# Fitting a nanobody to a PemK/MazF family toxin

A phenylalanine lies on a strand of this target, with nonpolar side chains nearby and a positively charged lysine and arginine also within reach. The target is a bacterial PemK/MazF family toxin from a type II toxin-antitoxin system, and the binder is a nanobody.

Target sequence: MSTLRAGDIVTIDFPGVKGIKRRPAIVVSSSTYHRHRPDVIVGIVTSQIQQATAPTDHLLKDWAEEGLHRPSAFRTFLATLPATVAIPIGHCSERDWQGIVGCLKKAIAGSGKADV

Starting nanobody: EVQLVESGGGLVQAGGSLRLSCAASGFTFPVIGSYWYRQAPGKQRVVVASIDWGGLIEYSNSVKGRFTISRDNAKNTVYLQMNSLKPEDTAVYYCARLSFSSGSSVLHWGQGTQVTVSS

A model of the two together, with the target as the first chain:
Amino acid sequence: MSTLRAGDIVTIDFPGVKGIKRRPAIVVSSSTYHRHRPDVIVGIVTSQIQQATAPTDHLLKDWAEEGLHRPSAFRTFLATLPATVAIPIGHCSERDWQGIVGCLKKAIAGSGKADV
Amino acid sequence: EVQLVESGGGLVQAGGSLRLSCAASGFTFPVIGSYWYRQAPGKQRVVVASIDWGGLIEYSNSVKGRFTISRDNAKNTVYLQMNSLKPEDTAVYYCARLSFSSGSSVLHWGQGTQVTVSS
Repeated sequence: MSTLRAGDIVTIDFPGVKGIKRRPAIVVSSSTYHRHRPDVIVGIVTSQIQQATAPTDHLLKDWAEEGLHRPSAFRTFLATLPATVAIPIGHCSERDWQGIVGCLKKAIAGSGKADV
Repeated sequence: EVQLVESGGGLVQAGGSLRLSCAASGFTFPVIGSYWYRQAPGKQRVVVASIDWGGLIEYSNSVKGRFTISRDNAKNTVYLQMNSLKPEDTAVYYCARLSFSSGSSVLHWGQGTQVTVSS
């Protein structure tokens, strides 16, 4: 069973110019998903908050308490990745998680009618 | 199947400019990380520029201020604008894309494009 939960803030190791760089993301997949797959679904986190202006972006209110080092935003830019590459560093506050859920609903869970 | 095709290399005089392109196919996701490496004769392949999935850009000290990485997600293409080229920039330039496969992260490589800067 994966120990990762929806709302967990994770890092993934990336090659960088001066060695391995840690990049943050937020787990959005549920425990139901994790019980049946070795993967997690994450949304990206960016420190380029001036560019995170879409209705499906969420500026994190509590980024410091959540384990992030800089002001950051969640973008509904989703990826499926192996749970083994995601290292937990924190967890979203309730208010930030509700903002993220709102973004996901706008991006994915439409009624099949045009949004107004 | 992931395919990466570099273009835009060639011979240029010192002080000149080149623009490299790296078109990718076989990906359905905007890339987790995109990289330009170079390998000079007799040297190891090294990262000169990167752009990650969140748009964070980094450069090696040797190219900072002269090279610019960019991407066009709609075309699934990454670019390297190389200005103020020097003879020491002579190398084979490779694009690379980070993806996930079978529980691990994997770098996918292009075939490389030669850049030669004459004095």

Every gain, loss and unchanged result here is a computational estimate, as is every structure. Residues are numbered sequentially along each chain, without an antibody numbering scheme.

At the start, target Phe14 meets a residue from each binding loop: Ile32 in CDR1, Trp53 in CDR2 and Leu98 in CDR3. Binder Asp52 forms a salt bridge with target Arg23, and binder Glu58 pairs with target Lys21 and Arg23. Each variant is compared with the baseline, meaning the best design so far.

## Across the binding loops

What happens on changing binder glycine 103 to proline in CDR3? Predicted binding stays about the same, and the baseline stands. Either residue makes a backbone hydrogen bond to target Thr84, so the loop appears to tolerate proline's rigid ring.

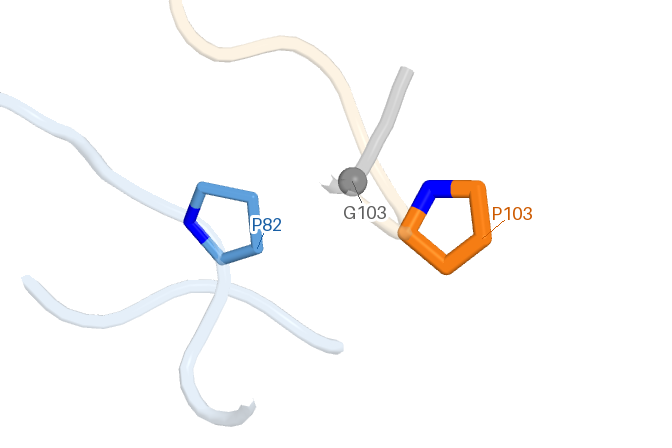
Binder glycine 103 to proline near target Pro82, with the old residue gray, the new one orange and target residues blue. Only one of the repeated predictions is pictured each time, with dashes for its possible hydrogen bonds; the discussion ignores those that don't recur across predictions.

How does mutating binder glycine 33 to leucine in CDR1 turn out? The variant is predicted to bind worse. Gly33 has no consistent contact with the target, and the leucine variant cannot be placed reliably, so contacts do not explain the loss.

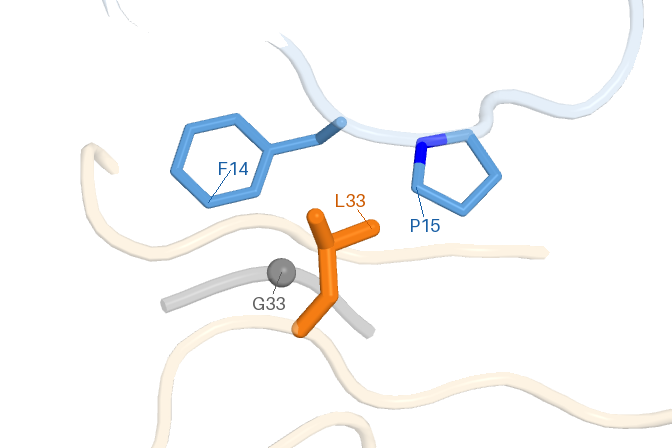
Binder glycine 33 to leucine, with target Phe14 and Pro15.

What about binder tyrosine 59 to isoleucine in CDR2? It is expected to make little difference and is not kept. Both side chains only graze target Val17. Binder Trp53 loses its contact with target Phe14, at no evident cost.

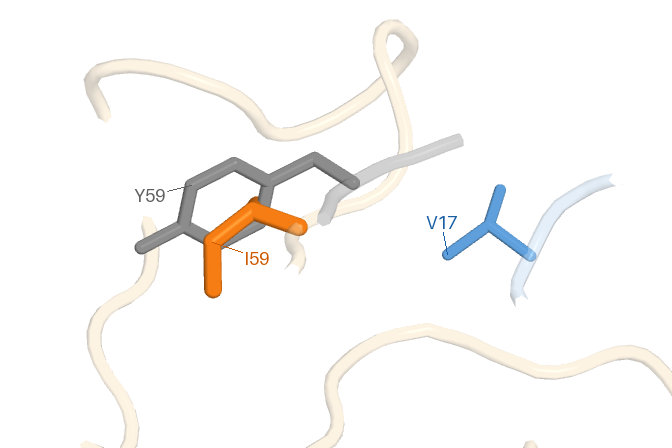
Binder tyrosine 59 to isoleucine, beside target Val17.

What follows from shortening binder leucine 98 to valine in CDR3? Computed binding is essentially unchanged, and leucine stays. Leucine rests against target Phe14 and Pro15, whereas valine reaches only Pro15. This position's contact with Phe14 therefore seems dispensable in the current baseline.

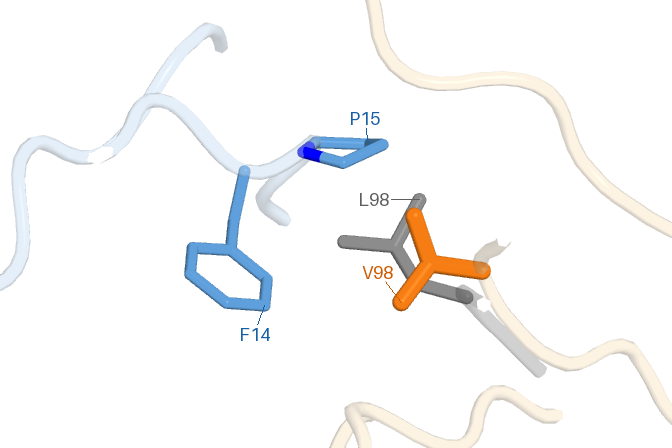
Binder leucine 98 to valine, with target Phe14 and Pro15.

## CDR2 and the charged patch

What is the effect of mutating binder glutamate 58 to tryptophan? This variant is predicted to bind far worse. Glu58 lies against target Lys21 and forms salt bridges with it and with Arg23. The variant has no dependable modelled pose, but a neutral ring cannot supply that charge pairing, which plausibly accounts for the loss.

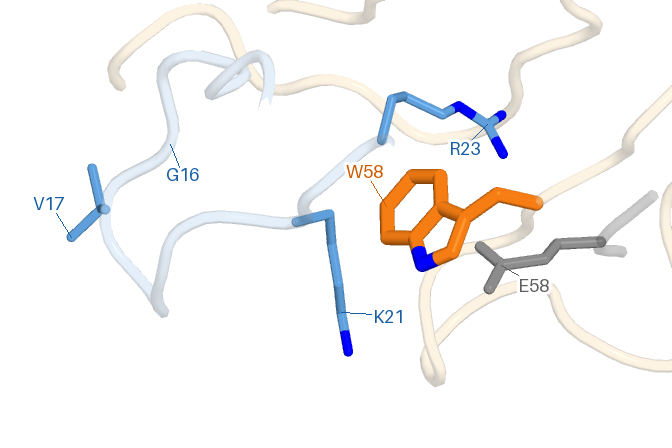
Binder glutamate 58 to tryptophan, with target Gly16, Val17, Lys21 and Arg23.

And binder glutamate 58 to tyrosine? The mutation is expected to hurt badly, and the binder's placement is again uncertain. Tyrosine offers a hydroxyl but no negative charge. The two aromatic variants suggest that this spot prefers an acid, although lost charge cannot be separated from added bulk. Glutamate stays.

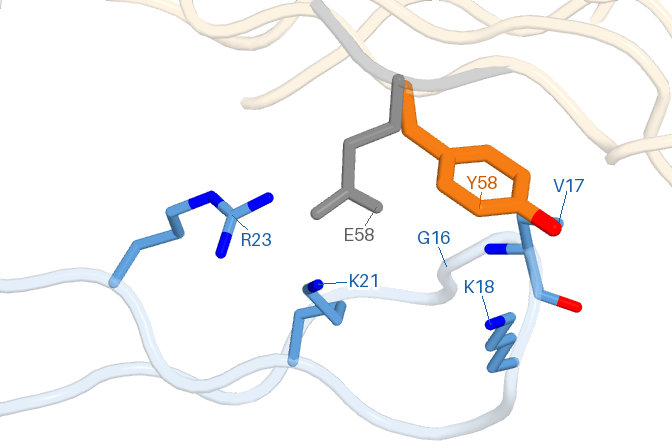
Binder glutamate 58 to tyrosine, laid onto the baseline's pose, with target Gly16, Val17, Lys18, Lys21 and Arg23.

How does the design respond to changing binder glycine 54 to asparagine? Predicted binding gets worse. Gly54 just brushes target Ile44 and Arg75, and no trustworthy pose emerges with asparagine. The loop may need glycine's small size or backbone freedom here.

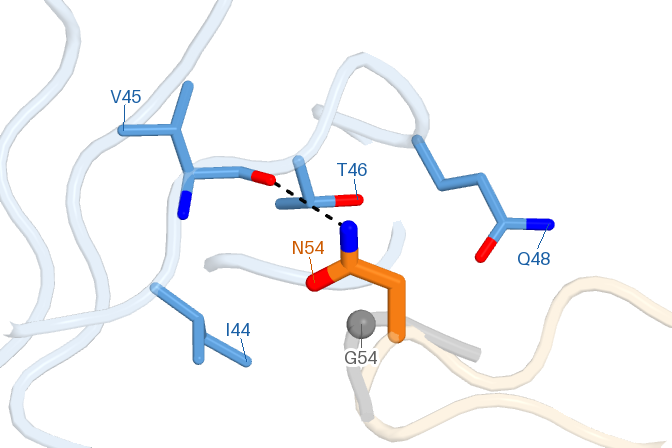
Binder glycine 54 to asparagine, with target Ile44, Val45, Thr46 and Gln48.

## CDR3 and CDR1 along the nonpolar face

What does mutating binder glycine 103 to valine do? The variant is predicted to bind better and becomes the baseline. The backbone hydrogen bond to target Thr84 persists, and no new contact at this position explains the gain. Valine may favor a useful loop shape, but stiffness alone seems insufficient, since proline makes no difference.

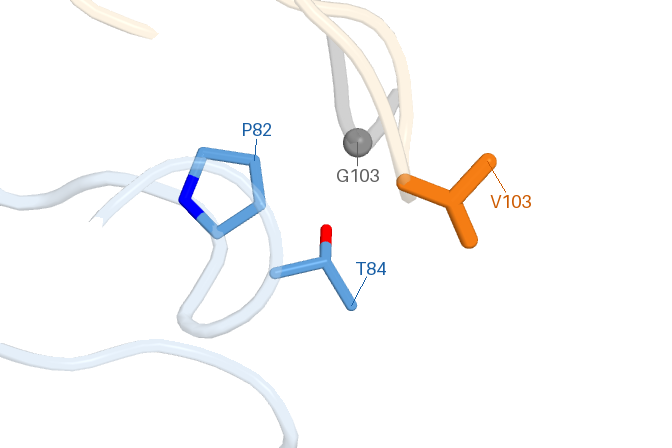
Binder glycine 103 to valine, with target Pro82 and Thr84.

With Val103 in place, how does binder isoleucine 32 to leucine fare? It is expected to hurt. Ile32 sits against target Phe14, while leucine only skims Phe14 and Ala79. Binder Asp52 also loses contact with Phe14, binder Trp53 parts from target Leu81, and binder Val103 loses its hydrogen bond to target Thr84. Because leucine and isoleucine are isomers, the fit probably depends on where the side chain branches.

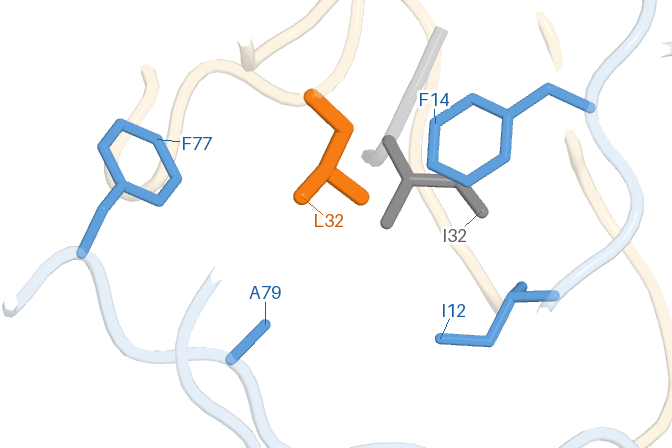
Binder isoleucine 32 to leucine, with target Ile12, Phe14, Phe77 and Ala79.

What comes of changing binder serine 102 to tryptophan in CDR3? Much worse binding is predicted. Serine hardly reaches target Pro82, whereas tryptophan settles on target Pro38, and binder Phe100 gains contact with target Ile12. However, binder Val103 loses its hydrogen bond to target Thr84. The large ring may shift the loop at a cost the new contacts cannot repay.

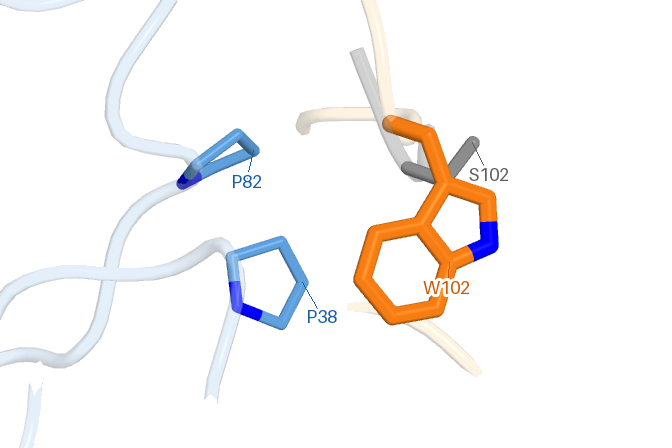
Binder serine 102 to tryptophan, with target Pro38 and Pro82.

## Loop positions near target Phe77, Pro82 and Val85

What happens on mutating binder glycine 55 to valine in CDR2? This variant is predicted to bind far better, and it becomes the baseline, with Val103 retained. Glycine has no lasting target contact, but valine nestles against target Phe77. Binder Asp52 gains a salt bridge with target Lys21 and close contact with Arg23, and binder Ser60 meets target Val17.

Meanwhile, target Pro15 loses its backbone hydrogen bond with binder Tyr35 and its contact with binder Leu98. Covering an aromatic ring with a nonpolar side chain, together with fuller charge pairing, probably outweighs those losses.

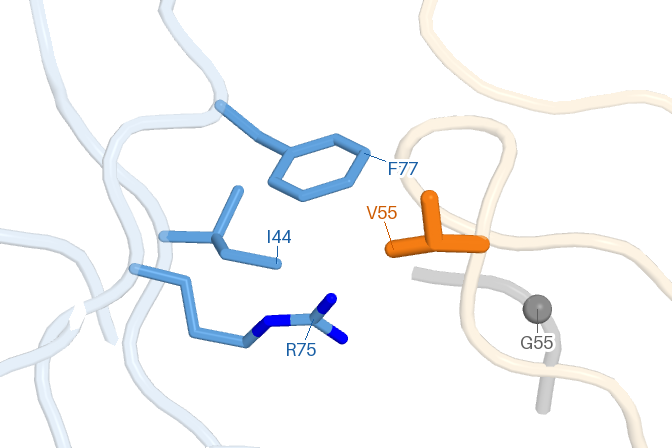
Binder glycine 55 to valine, with target Ile44, Arg75 and Phe77.

How about binder serine 105 to leucine in CDR3? Predicted binding holds level, so serine stays. Serine is only marginally in touch with target Val85, while leucine lies against target Ile12, Asp13 and Val85. Binder Ile32 gains target Leu81, but binder Phe100 gives up Val85. These changes may cancel out, a reminder that added contact need not improve a design.

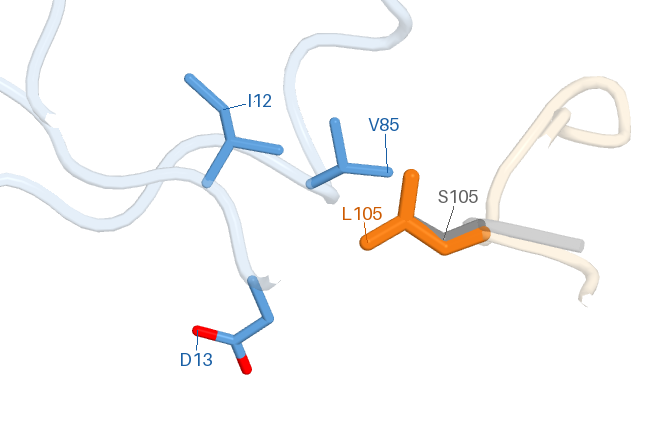
Binder serine 105 to leucine, with target Ile12, Asp13 and Val85.

Where does changing binder serine 102 to glutamine lead? The variant is predicted to bind worse. Either residue makes only glancing contact with target Pro82, so the contacts offer no explanation. Taken with the tryptophan result, this suggests that the loop prefers a small residue here.

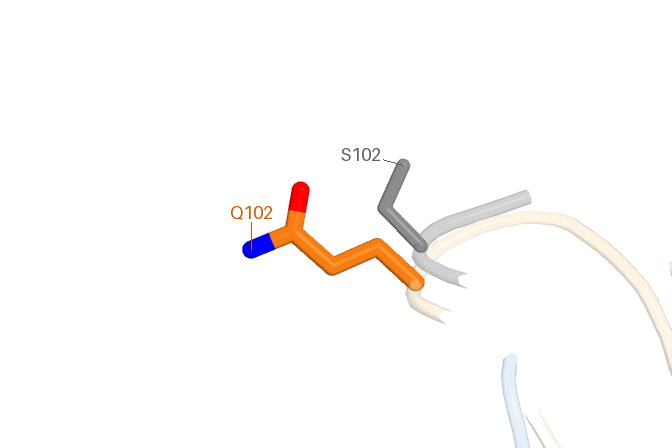
Binder serine 102 to glutamine, with no target residue close enough to be drawn.

What is the result of mutating binder serine 104 to lysine? It is expected neither to help nor to hurt, and the baseline stands. Both residues sit at the fringe of target Thr84 and Val85, so the added charge may simply face solvent.

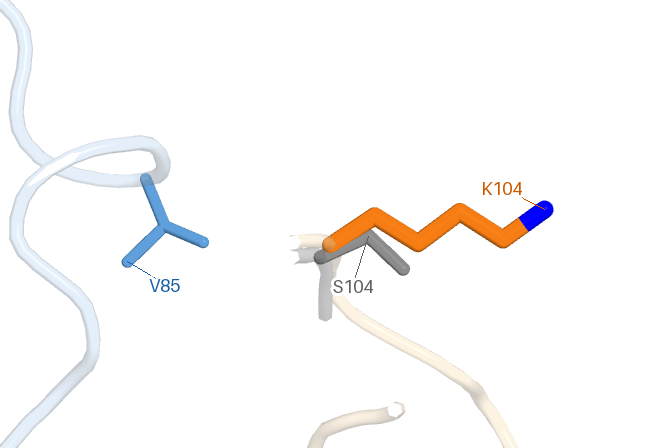
Binder serine 104 to lysine, beside target Val85.

## Around target Pro15 and Arg23

How does binder tyrosine 35 to proline in CDR1 turn out? The mutation is expected to hurt severely. Tyr35 leans on target Pro15, whereas proline keeps no stable target contact. Binder Asp52 loses its packing against target Arg23, binder Glu58 loses its salt bridge to that arginine, and binder Trp53 leaves target Leu81.

New contacts of binder Ile32, Val47 and Glu58 with target Leu81, Pro15 and Val17, respectively, do not compensate. Aromatic rings pair well with proline rings, so losing the tyrosine probably matters, and the new proline may also distort the binder's backbone.

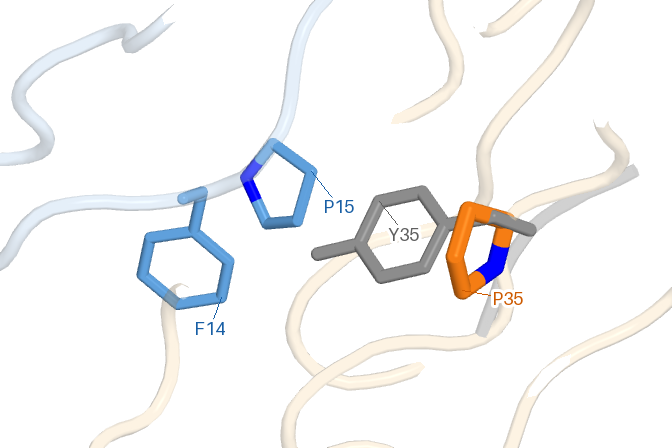
Binder tyrosine 35 to proline, with target Phe14 and Pro15.

What does changing binder aspartate 52 to isoleucine in CDR2 do? Worse binding is predicted, and aspartate stays. Asp52 rests on target Phe14 and Arg23 and forms salt bridges with target Lys21 and Arg23. Isoleucine keeps only the Phe14 contact, making the missing charge a likely cause.

Elsewhere, binder Trp53 loses target Leu81, and binder Val103 loses its hydrogen bond to target Thr84. Binder Tyr35 regains its hydrogen bond to target Pro15 and binder Glu58 meets target Val17, apparently without making up the difference.

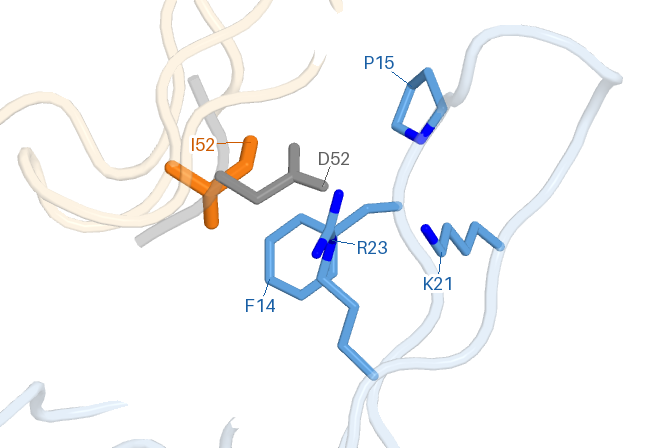
Binder aspartate 52 to isoleucine, with target Phe14, Pro15, Lys21 and Arg23.

## The whole interface

The best design carries glycine 55 to valine and glycine 103 to valine. It is predicted to bind far better than the starting nanobody, with moderate confidence in the modelled interface.

Final nanobody: EVQLVESGGGLVQAGGSLRLSCAASGFTFPVIGSYWYRQAPGKQRVVVASIDWGVLIEYSNSVKGRFTISRDNAKNTVYLQMNSLKPEDTAVYYCARLSFSSVSSVLHWGQGTQVTVSS

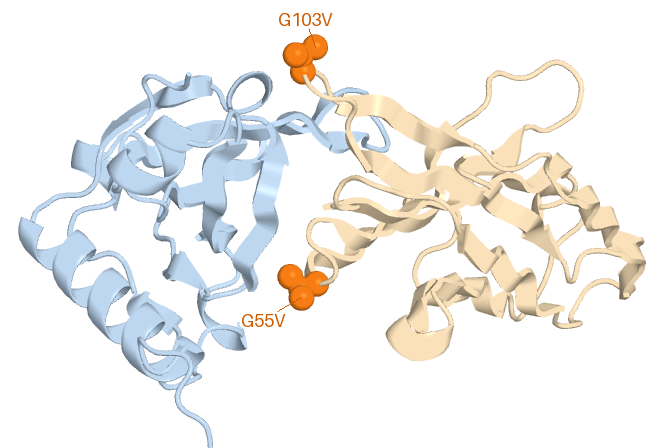
The final complex, with the target pale blue, the binder pale orange and the mutated side chains Val55 and Val103 as orange spheres.

The predictions favor a binder that covers the target's nonpolar face with closely fitting hydrophobic side chains. Binder Ile32, Trp53 and Leu98 gather around target Phe14, binder Tyr35 and Leu107 meet target Pro15, and binder Phe100 covers target Leu81, Pro82 and Val85. Valine suits binder position 55, against target Phe77, and position 103, whose backbone bonds to target Thr84. Opposite target Lys21 and Arg23, the predictions favor acidic side chains at binder positions 52 and 58.

They argue against replacing those acids with nonpolar or aromatic residues, exchanging binder Ile32 for leucine, or putting proline at position 35. They also favor keeping binder Gly33, Gly54 and Ser102 small, since every larger side chain tried at those positions is expected to hurt.